# Reshaping a minibinder for a sulfur carrier protein

Our target is the molybdopterin synthase sulfur carrier subunit from an Alphaproteobacteria bacterium: MSGSITLTVNLFGAFRGHENGKPLTLSLPHGATLVQARSALKAALNDHPLIDDSALADETQILPEDAVFERDTQLAILPPVCGG

We start from this 93-residue minibinder: SAAIRKALMKGLSIKQVGAVLMIKMAIKKAVKNGLIPLEEVDEYLKDPKEFLRFLRKNGYLSEEKFKEIEEELRGHEETAVKVLQVLVEEMKQ

The predicted pose of the binder on its target:
Amino acid sequence: MSGSITLTVNLFGAFRGHENGKPLTLSLPHGATLVQARSALKAALNDHPLIDDSALADETQILPEDAVFERDTQLAILPPVCGG
Amino acid sequence: SAAIRKALMKGLSIKQVGAVLMIKMAIKKAVKNGLIPLEEVDEYLKDPKEFLRFLRKNGYLSEEKFKEIEEELRGHEETAVKVLQVLVEEMKQ
């Protein structure tokens, strides 16, 4: 049983400047929280100033603040309105 | 209704879902700021292209986001509108 999962984060708006818009991969423990995922995103995106105000979404919804990740997941990071 | 929305969204790629959700976020902000009454959003959705232009004109979608949305949703406009209609209905609750 693997102790980690892979989040593939598709980049939108202002985030597309990172590596020519290539999706970002994060390796996190099983059960990682949204807070942990956002922290890993900050590290990978050099503390991009819009990360804390951005929405993380999966294929059906903007994720709630208490979301946890138990398996490899495709995500989108969406910059805040008016700050793209 | 949430089940219907999720079923429709599963027919979209993650990039297309992201584009739809960016529109939803723009609508939510426009409603919060008083540009559009929530109860009138369904009428705006009857002409989705004009609605997106209206949101862009009023600063709720950057030119970059507008082009991203247009590119990603080409060929999926009807599904996108159906998803947005349900998302807007969910906002009323």

The target site offers hydrophobic side chains, including Phe12, Ile62, Leu78 and Val81, alongside polar ones such as Arg16, Glu59 and Thr60. All structures here are modelled, and their effects on binding are predicted rather than measured. Each mutant is made from, and compared with, the best design so far, our baseline.

## Alanine 19 to methionine

Changing alanine 19 to methionine is expected to reduce affinity sharply. The alanine, on binder helix 2, only grazes target Phe12, and the mutant cannot be placed reliably. Perhaps a long side chain has no room here.

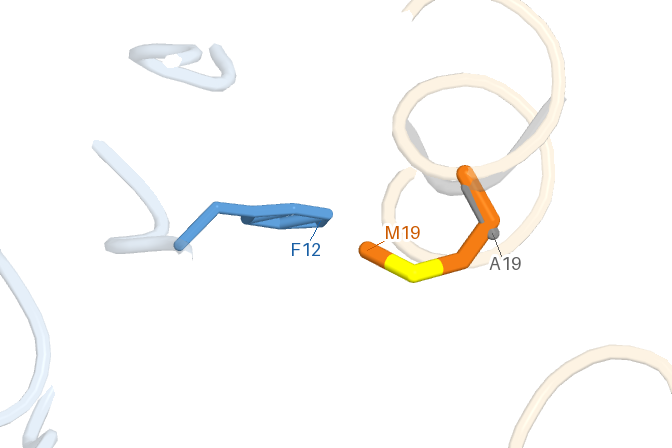
Alanine 19 (gray) to methionine (orange), overlaid on the baseline pose beside target Phe12 (blue). Only one of the repeated predictions is pictured each time, with dashes for its possible hydrogen bonds; the text follows the consensus of the predictions, so the two can differ.

## Glutamate 68 to tyrosine

On helix 5, glutamate 68 to tyrosine brings a large predicted loss of affinity. The glutamate touches target Phe12, hydrogen-bonds to the Gly13 backbone and forms a salt bridge with Arg16. Neutral tyrosine cannot supply that charge, and no dependable complex emerges.

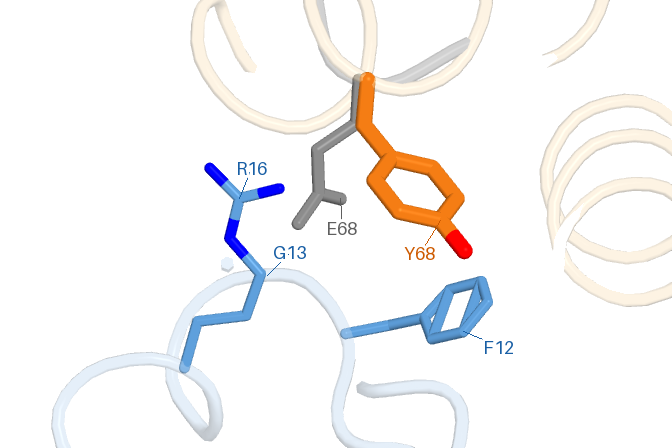
Glutamate 68 to tyrosine, overlaid on the baseline pose with target Phe12, Gly13 and Arg16.

## Valine 17 to isoleucine

Valine 17 to isoleucine, on helix 2, is expected to enhance affinity. Both residues rest against target Glu59, so the extra carbon may simply fill that space better. Ile17 joins the baseline.

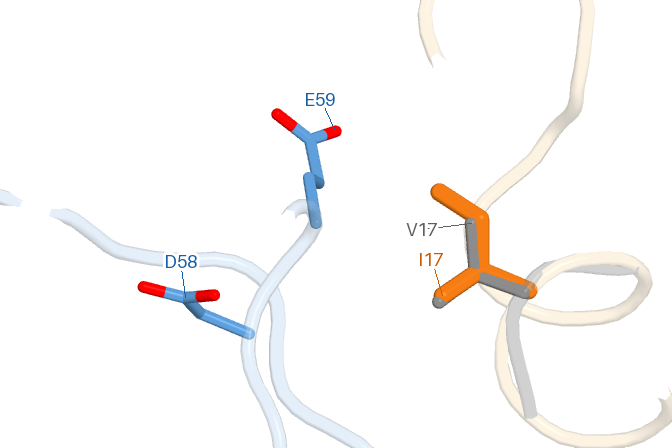
Valine 17 to isoleucine beside target Asp58 and Glu59.

## Leucine 21 to aspartate

With leucine 21 to aspartate, we expect much lower affinity. This helix 2 leucine lies against target Ile62 and Leu78, whereas the mutant's placement is uncertain. Burying a charge among those hydrophobic groups is probably costly.

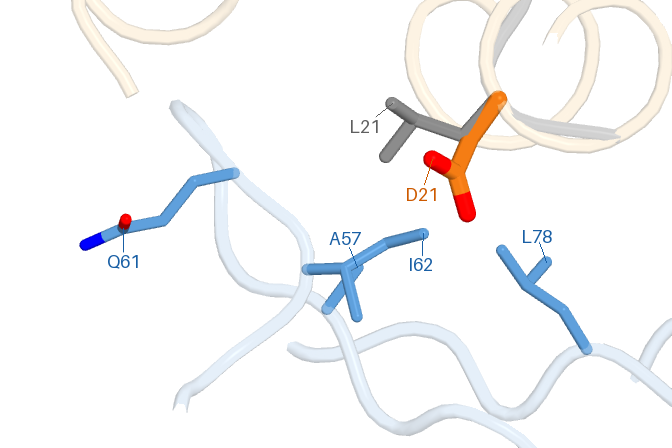
Leucine 21 to aspartate, overlaid on the baseline pose near target Ile62 and Leu78.

## Methionine 22 to lysine

Next door, methionine 22 to lysine is also expected to reduce affinity greatly. Methionine meets target Phe12 and Leu78, an oily surface that likely suits lysine's charged tip poorly. Modelling finds no convincing arrangement for the mutant.

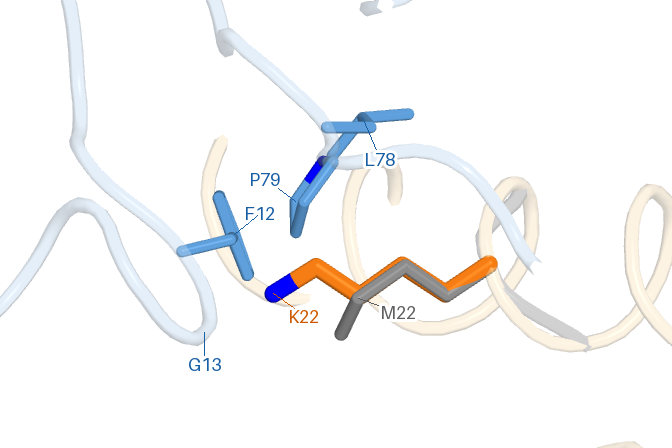
Methionine 22 to lysine, overlaid on the baseline pose near target Phe12 and Leu78.

## Isoleucine 14 to leucine

Isoleucine 14 to leucine lowers predicted affinity steeply. From helix 2, isoleucine spans target Asp58, Glu59 and the strand from Gln74 to Ala76. Leucine is similarly hydrophobic yet gives no reliable complex, suggesting that the position of the branch matters.

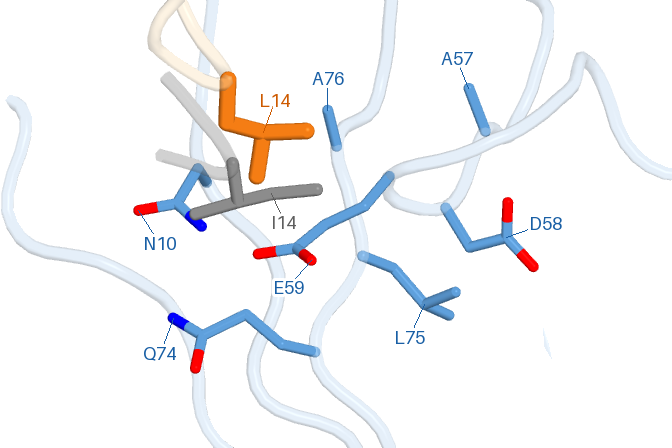
Isoleucine 14 to leucine among target Glu59, Leu75 and Ala76.

## Leucine 21 to tyrosine

Taking leucine 21 to tyrosine is expected to reduce affinity markedly. Leucine's fit against target Ile62 and Leu78 gives way to an uncertain pose. Together with the aspartate result, this points to a preference for a medium-sized, nonpolar side chain.

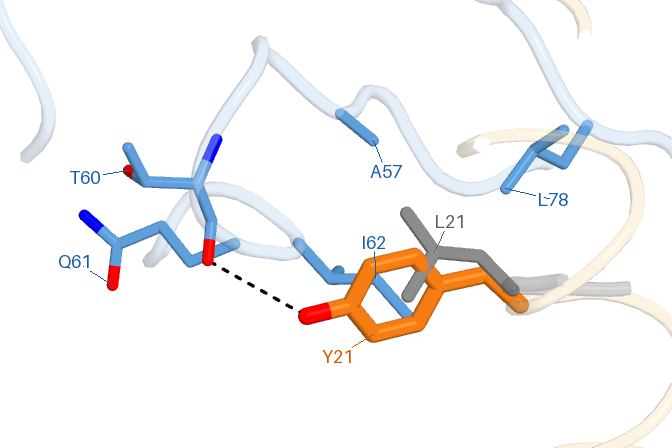
Leucine 21 to tyrosine near target Gln61, Ile62 and Leu78.

## Lysine 6 to leucine

On helix 1, lysine 6 to leucine is predicted to weaken binding greatly. Lysine leans on target Thr60, and the mutant has no well-defined placement. Lysine's reach or charge may matter, but that contact alone hardly explains the loss.

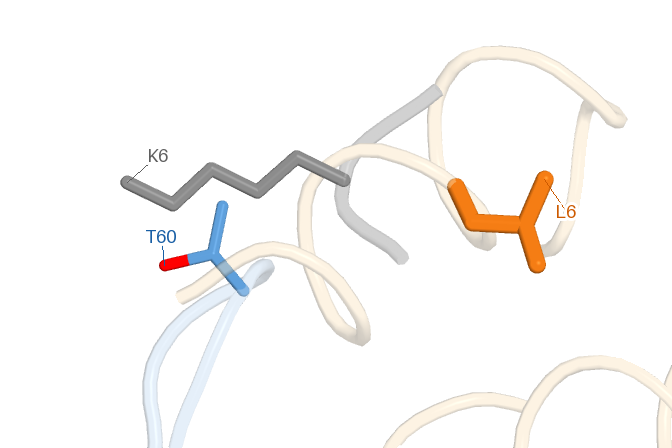
Lysine 6 to leucine, overlaid on the baseline pose beside target Thr60.

## Alanine 7 to arginine

Alanine 7 to arginine is expected to reduce affinity severely. This helix 1 alanine makes no lasting contact with the target, yet the mutant cannot be positioned with confidence. The contacts leave this unexplained.

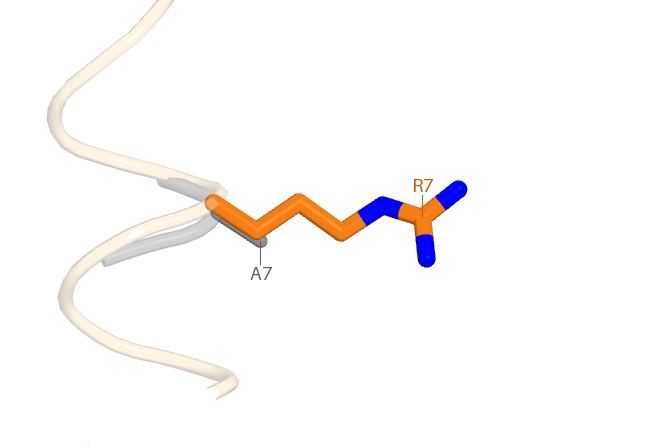
Alanine 7 to arginine, overlaid on the baseline pose with no target residue nearby.

## Isoleucine 14 to threonine

For isoleucine 14 to threonine, predicted affinity falls far below the baseline. Threonine keeps isoleucine's branch point but is shorter and polar, and no trustworthy pose results. It probably covers too little of the target surface around Leu75 and Ala76.

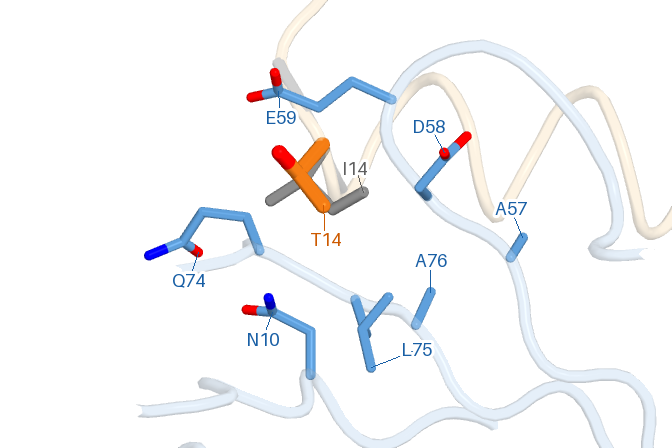
Isoleucine 14 to threonine, overlaid on the baseline pose near target Glu59, Leu75 and Ala76.

## Lysine 65 to isoleucine

Lysine 65 to isoleucine, on helix 5, is expected to enhance affinity greatly. Lysine hydrogen-bonds to the backbone of target Pro79 and Pro80, while isoleucine settles against target Val81.

The neighbours adjust too. Binder Met22 and Leu61 now reach Val81, binder Tyr60 leaves it, and binder Lys29 shifts from it to target Cys82. Binder Met25 loses touch with target Ala55. A hydrophobic cluster around Val81 plausibly outweighs the lost hydrogen bonds, for which water competes. We carry Ile65 forward with Ile17.

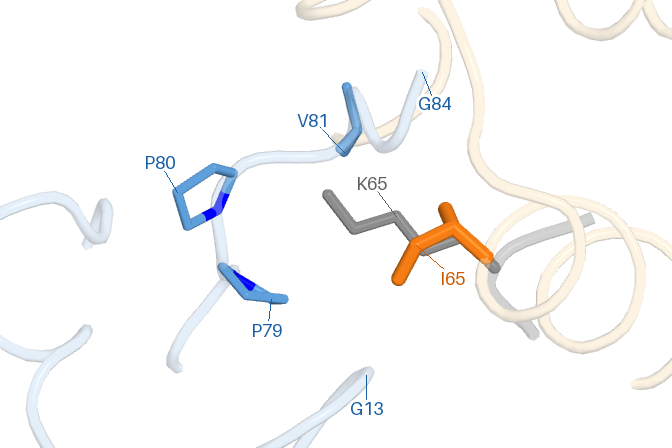
Lysine 65 to isoleucine near target Pro79, Pro80 and Val81.

## Alanine 26 to aspartate

We expect alanine 26 to aspartate, on helix 2, to reduce affinity. Either residue only brushes target Val81, but binder Met22 and Leu61 now lose Val81, and binder Leu21 loses target Leu78. Binder Ile14 and Lys15 pick up target Asp58 and Asn10, respectively, apparently without compensating. The charge may disturb the hydrophobic cluster.

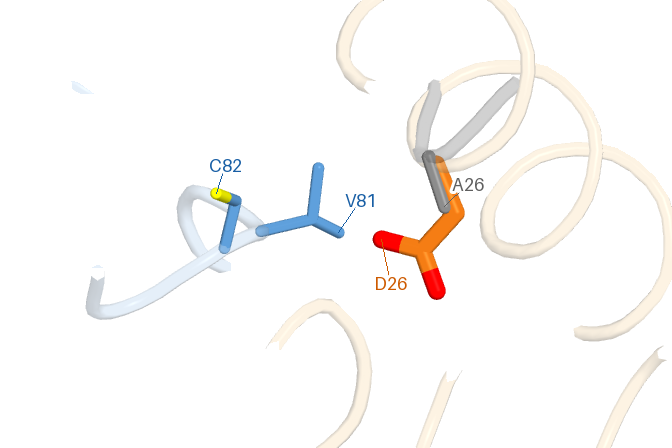
Alanine 26 to aspartate beside target Val81 and Cys82.

## Glutamate 68 to leucine

Glutamate 68 to leucine causes a steep drop in predicted affinity. Leucine still touches target Phe12 but gives up the Gly13 hydrogen bond and Arg16 salt bridge. Binder Glu64 also loses Gly13, while binder Lys15 and Leu21 gain target Phe12 and Ile62, respectively. Nonpolar contact seems a poor replacement for these polar bonds.

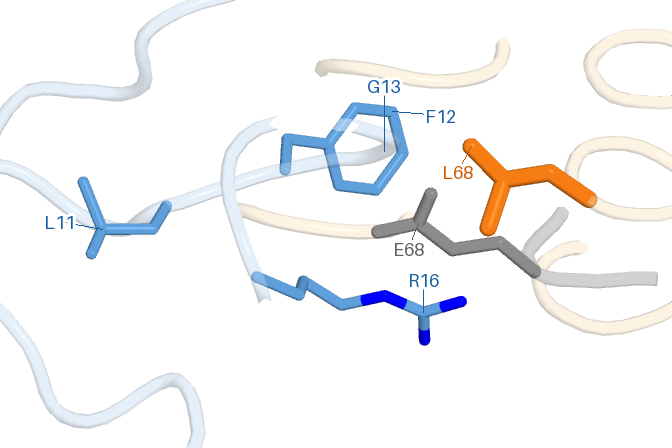
Glutamate 68 to leucine with target Phe12, Gly13 and Arg16.

## Glutamate 68 to tryptophan

Glutamate 68 to tryptophan is likewise expected to reduce affinity sharply, and its pose is unresolved. Like tyrosine and leucine, tryptophan lacks a negative charge to pair with target Arg16, which is probably their shared problem.

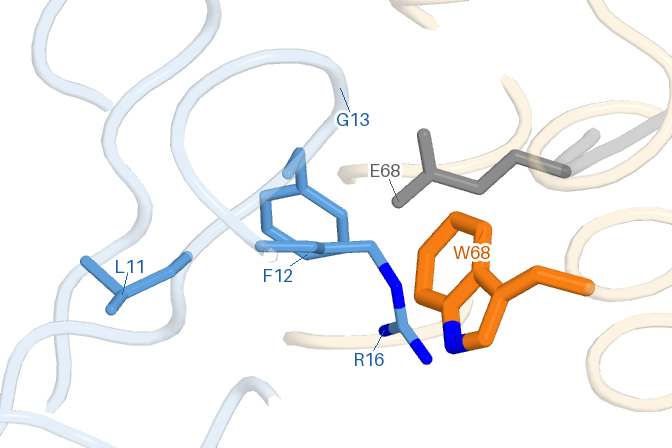
Glutamate 68 to tryptophan with target Phe12, Gly13 and Arg16.

## Alanine 26 to serine

Alanine 26 to serine leaves predicted affinity about the same. Both only skim target Val81, so a small neutral group seems acceptable where aspartate is not. The baseline keeps alanine.

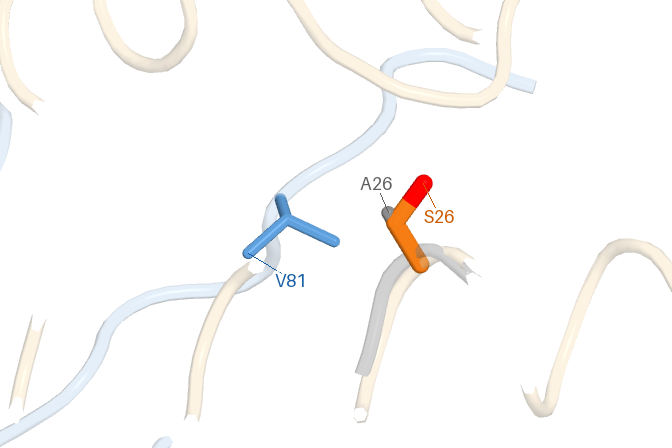
Alanine 26 to serine beside target Val81.

## Isoleucine 14 to asparagine

Reduced affinity is expected for isoleucine 14 to asparagine. In this baseline, isoleucine contacts target Asn10, Glu59, Leu75 and Ala76. Asparagine trades these for a hydrogen bond to target Gln74, and binder Leu21 gains target Gln61. That bond may soften the loss, but isoleucine's shape still appears to fit best.

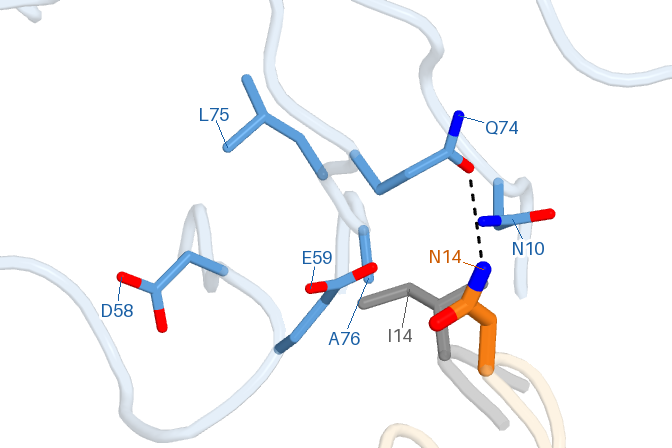
Isoleucine 14 to asparagine near target Asn10, Glu59 and Gln74.

## Lysine 15 to arginine

On helix 2, lysine 15 to arginine is expected to enhance affinity. Lysine scarcely reaches target Asn10 and Phe12. Arginine lies against Phe12 and hydrogen-bonds to the target's Leu11 backbone, while binder Leu21 gains target Ile62. Arginine's flat, hydrogen-donating tip apparently offers enough to offset the nearby positive charge of target Arg16. The substitution enters the baseline.

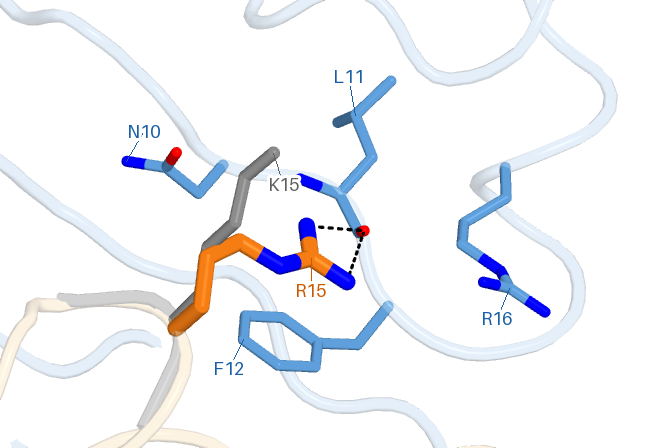
Lysine 15 to arginine with target Leu11, Phe12 and Arg16.

## Glutamate 71 to asparagine

Glutamate 71 to asparagine makes little difference to expected affinity. This helix 5 glutamate has only a glancing contact with target Arg16, and asparagine makes no stable contact, so the position looks peripheral. We retain glutamate.

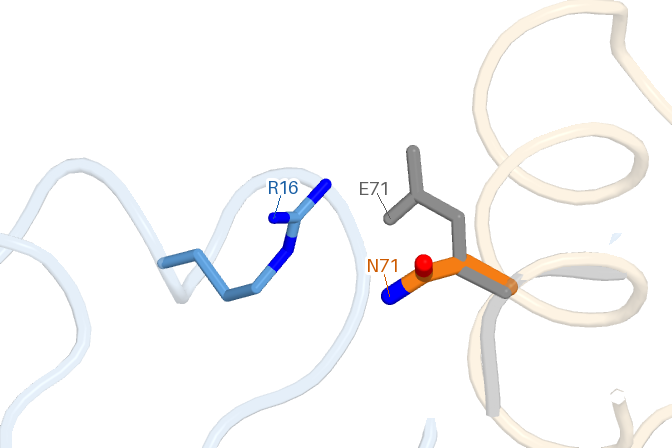
Glutamate 71 to asparagine near target Arg16.

## Glycine 18 to alanine

Glycine 18 to alanine, on helix 2, is expected to reduce affinity. Glycine lightly touches target Phe12 and Leu78. The added methyl group meets Phe12, while binder Ile14 exchanges target Asn10 for Asp58. Even this small addition may nudge the helix out of place, and glycine stays.

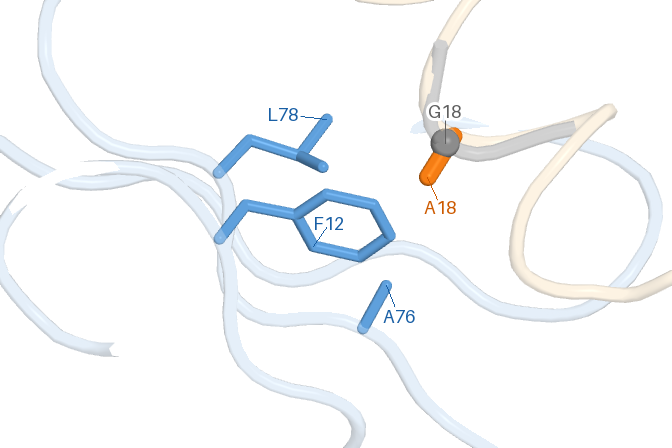
Glycine 18 to alanine near target Phe12, Ala76 and Leu78.

## What this target wants

The best design combines valine 17 to isoleucine, lysine 65 to isoleucine and lysine 15 to arginine. Its interface is modelled with confidence, and its predicted affinity is far above that of the starting design.

Here is its sequence: SAAIRKALMKGLSIRQIGAVLMIKMAIKKAVKNGLIPLEEVDEYLKDPKEFLRFLRKNGYLSEEIFKEIEEELRGHEETAVKVLQVLVEEMKQ

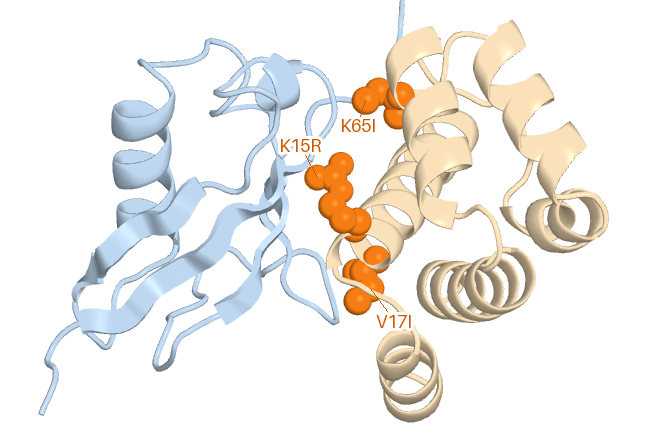
The final complex, with the target pale blue, the binder pale orange and the substituted side chains as orange spheres.

The predictions favor a closely fitted hydrophobic face on binder helix 2: isoleucines at 14 and 17, with Leu21, Met22 and Met25 covering the target's Phe12, Ile62 and Leu78 patch. They also favor isoleucine at binder position 65, helping to surround target Val81. Polar groups are favored where they have specific partners, with binder Arg15 reaching the target's Leu11 backbone and binder Glu68 engaging target Gly13 and Arg16.

Elsewhere on the binder, the predictions favor keeping Lys6, small residues at 7, 18 and 19, and a small neutral one at 26. They argue against putting charge into the hydrophobic patch at 21 or 22, adding aromatic bulk at 21, reshaping Ile14 or removing the acid at 68.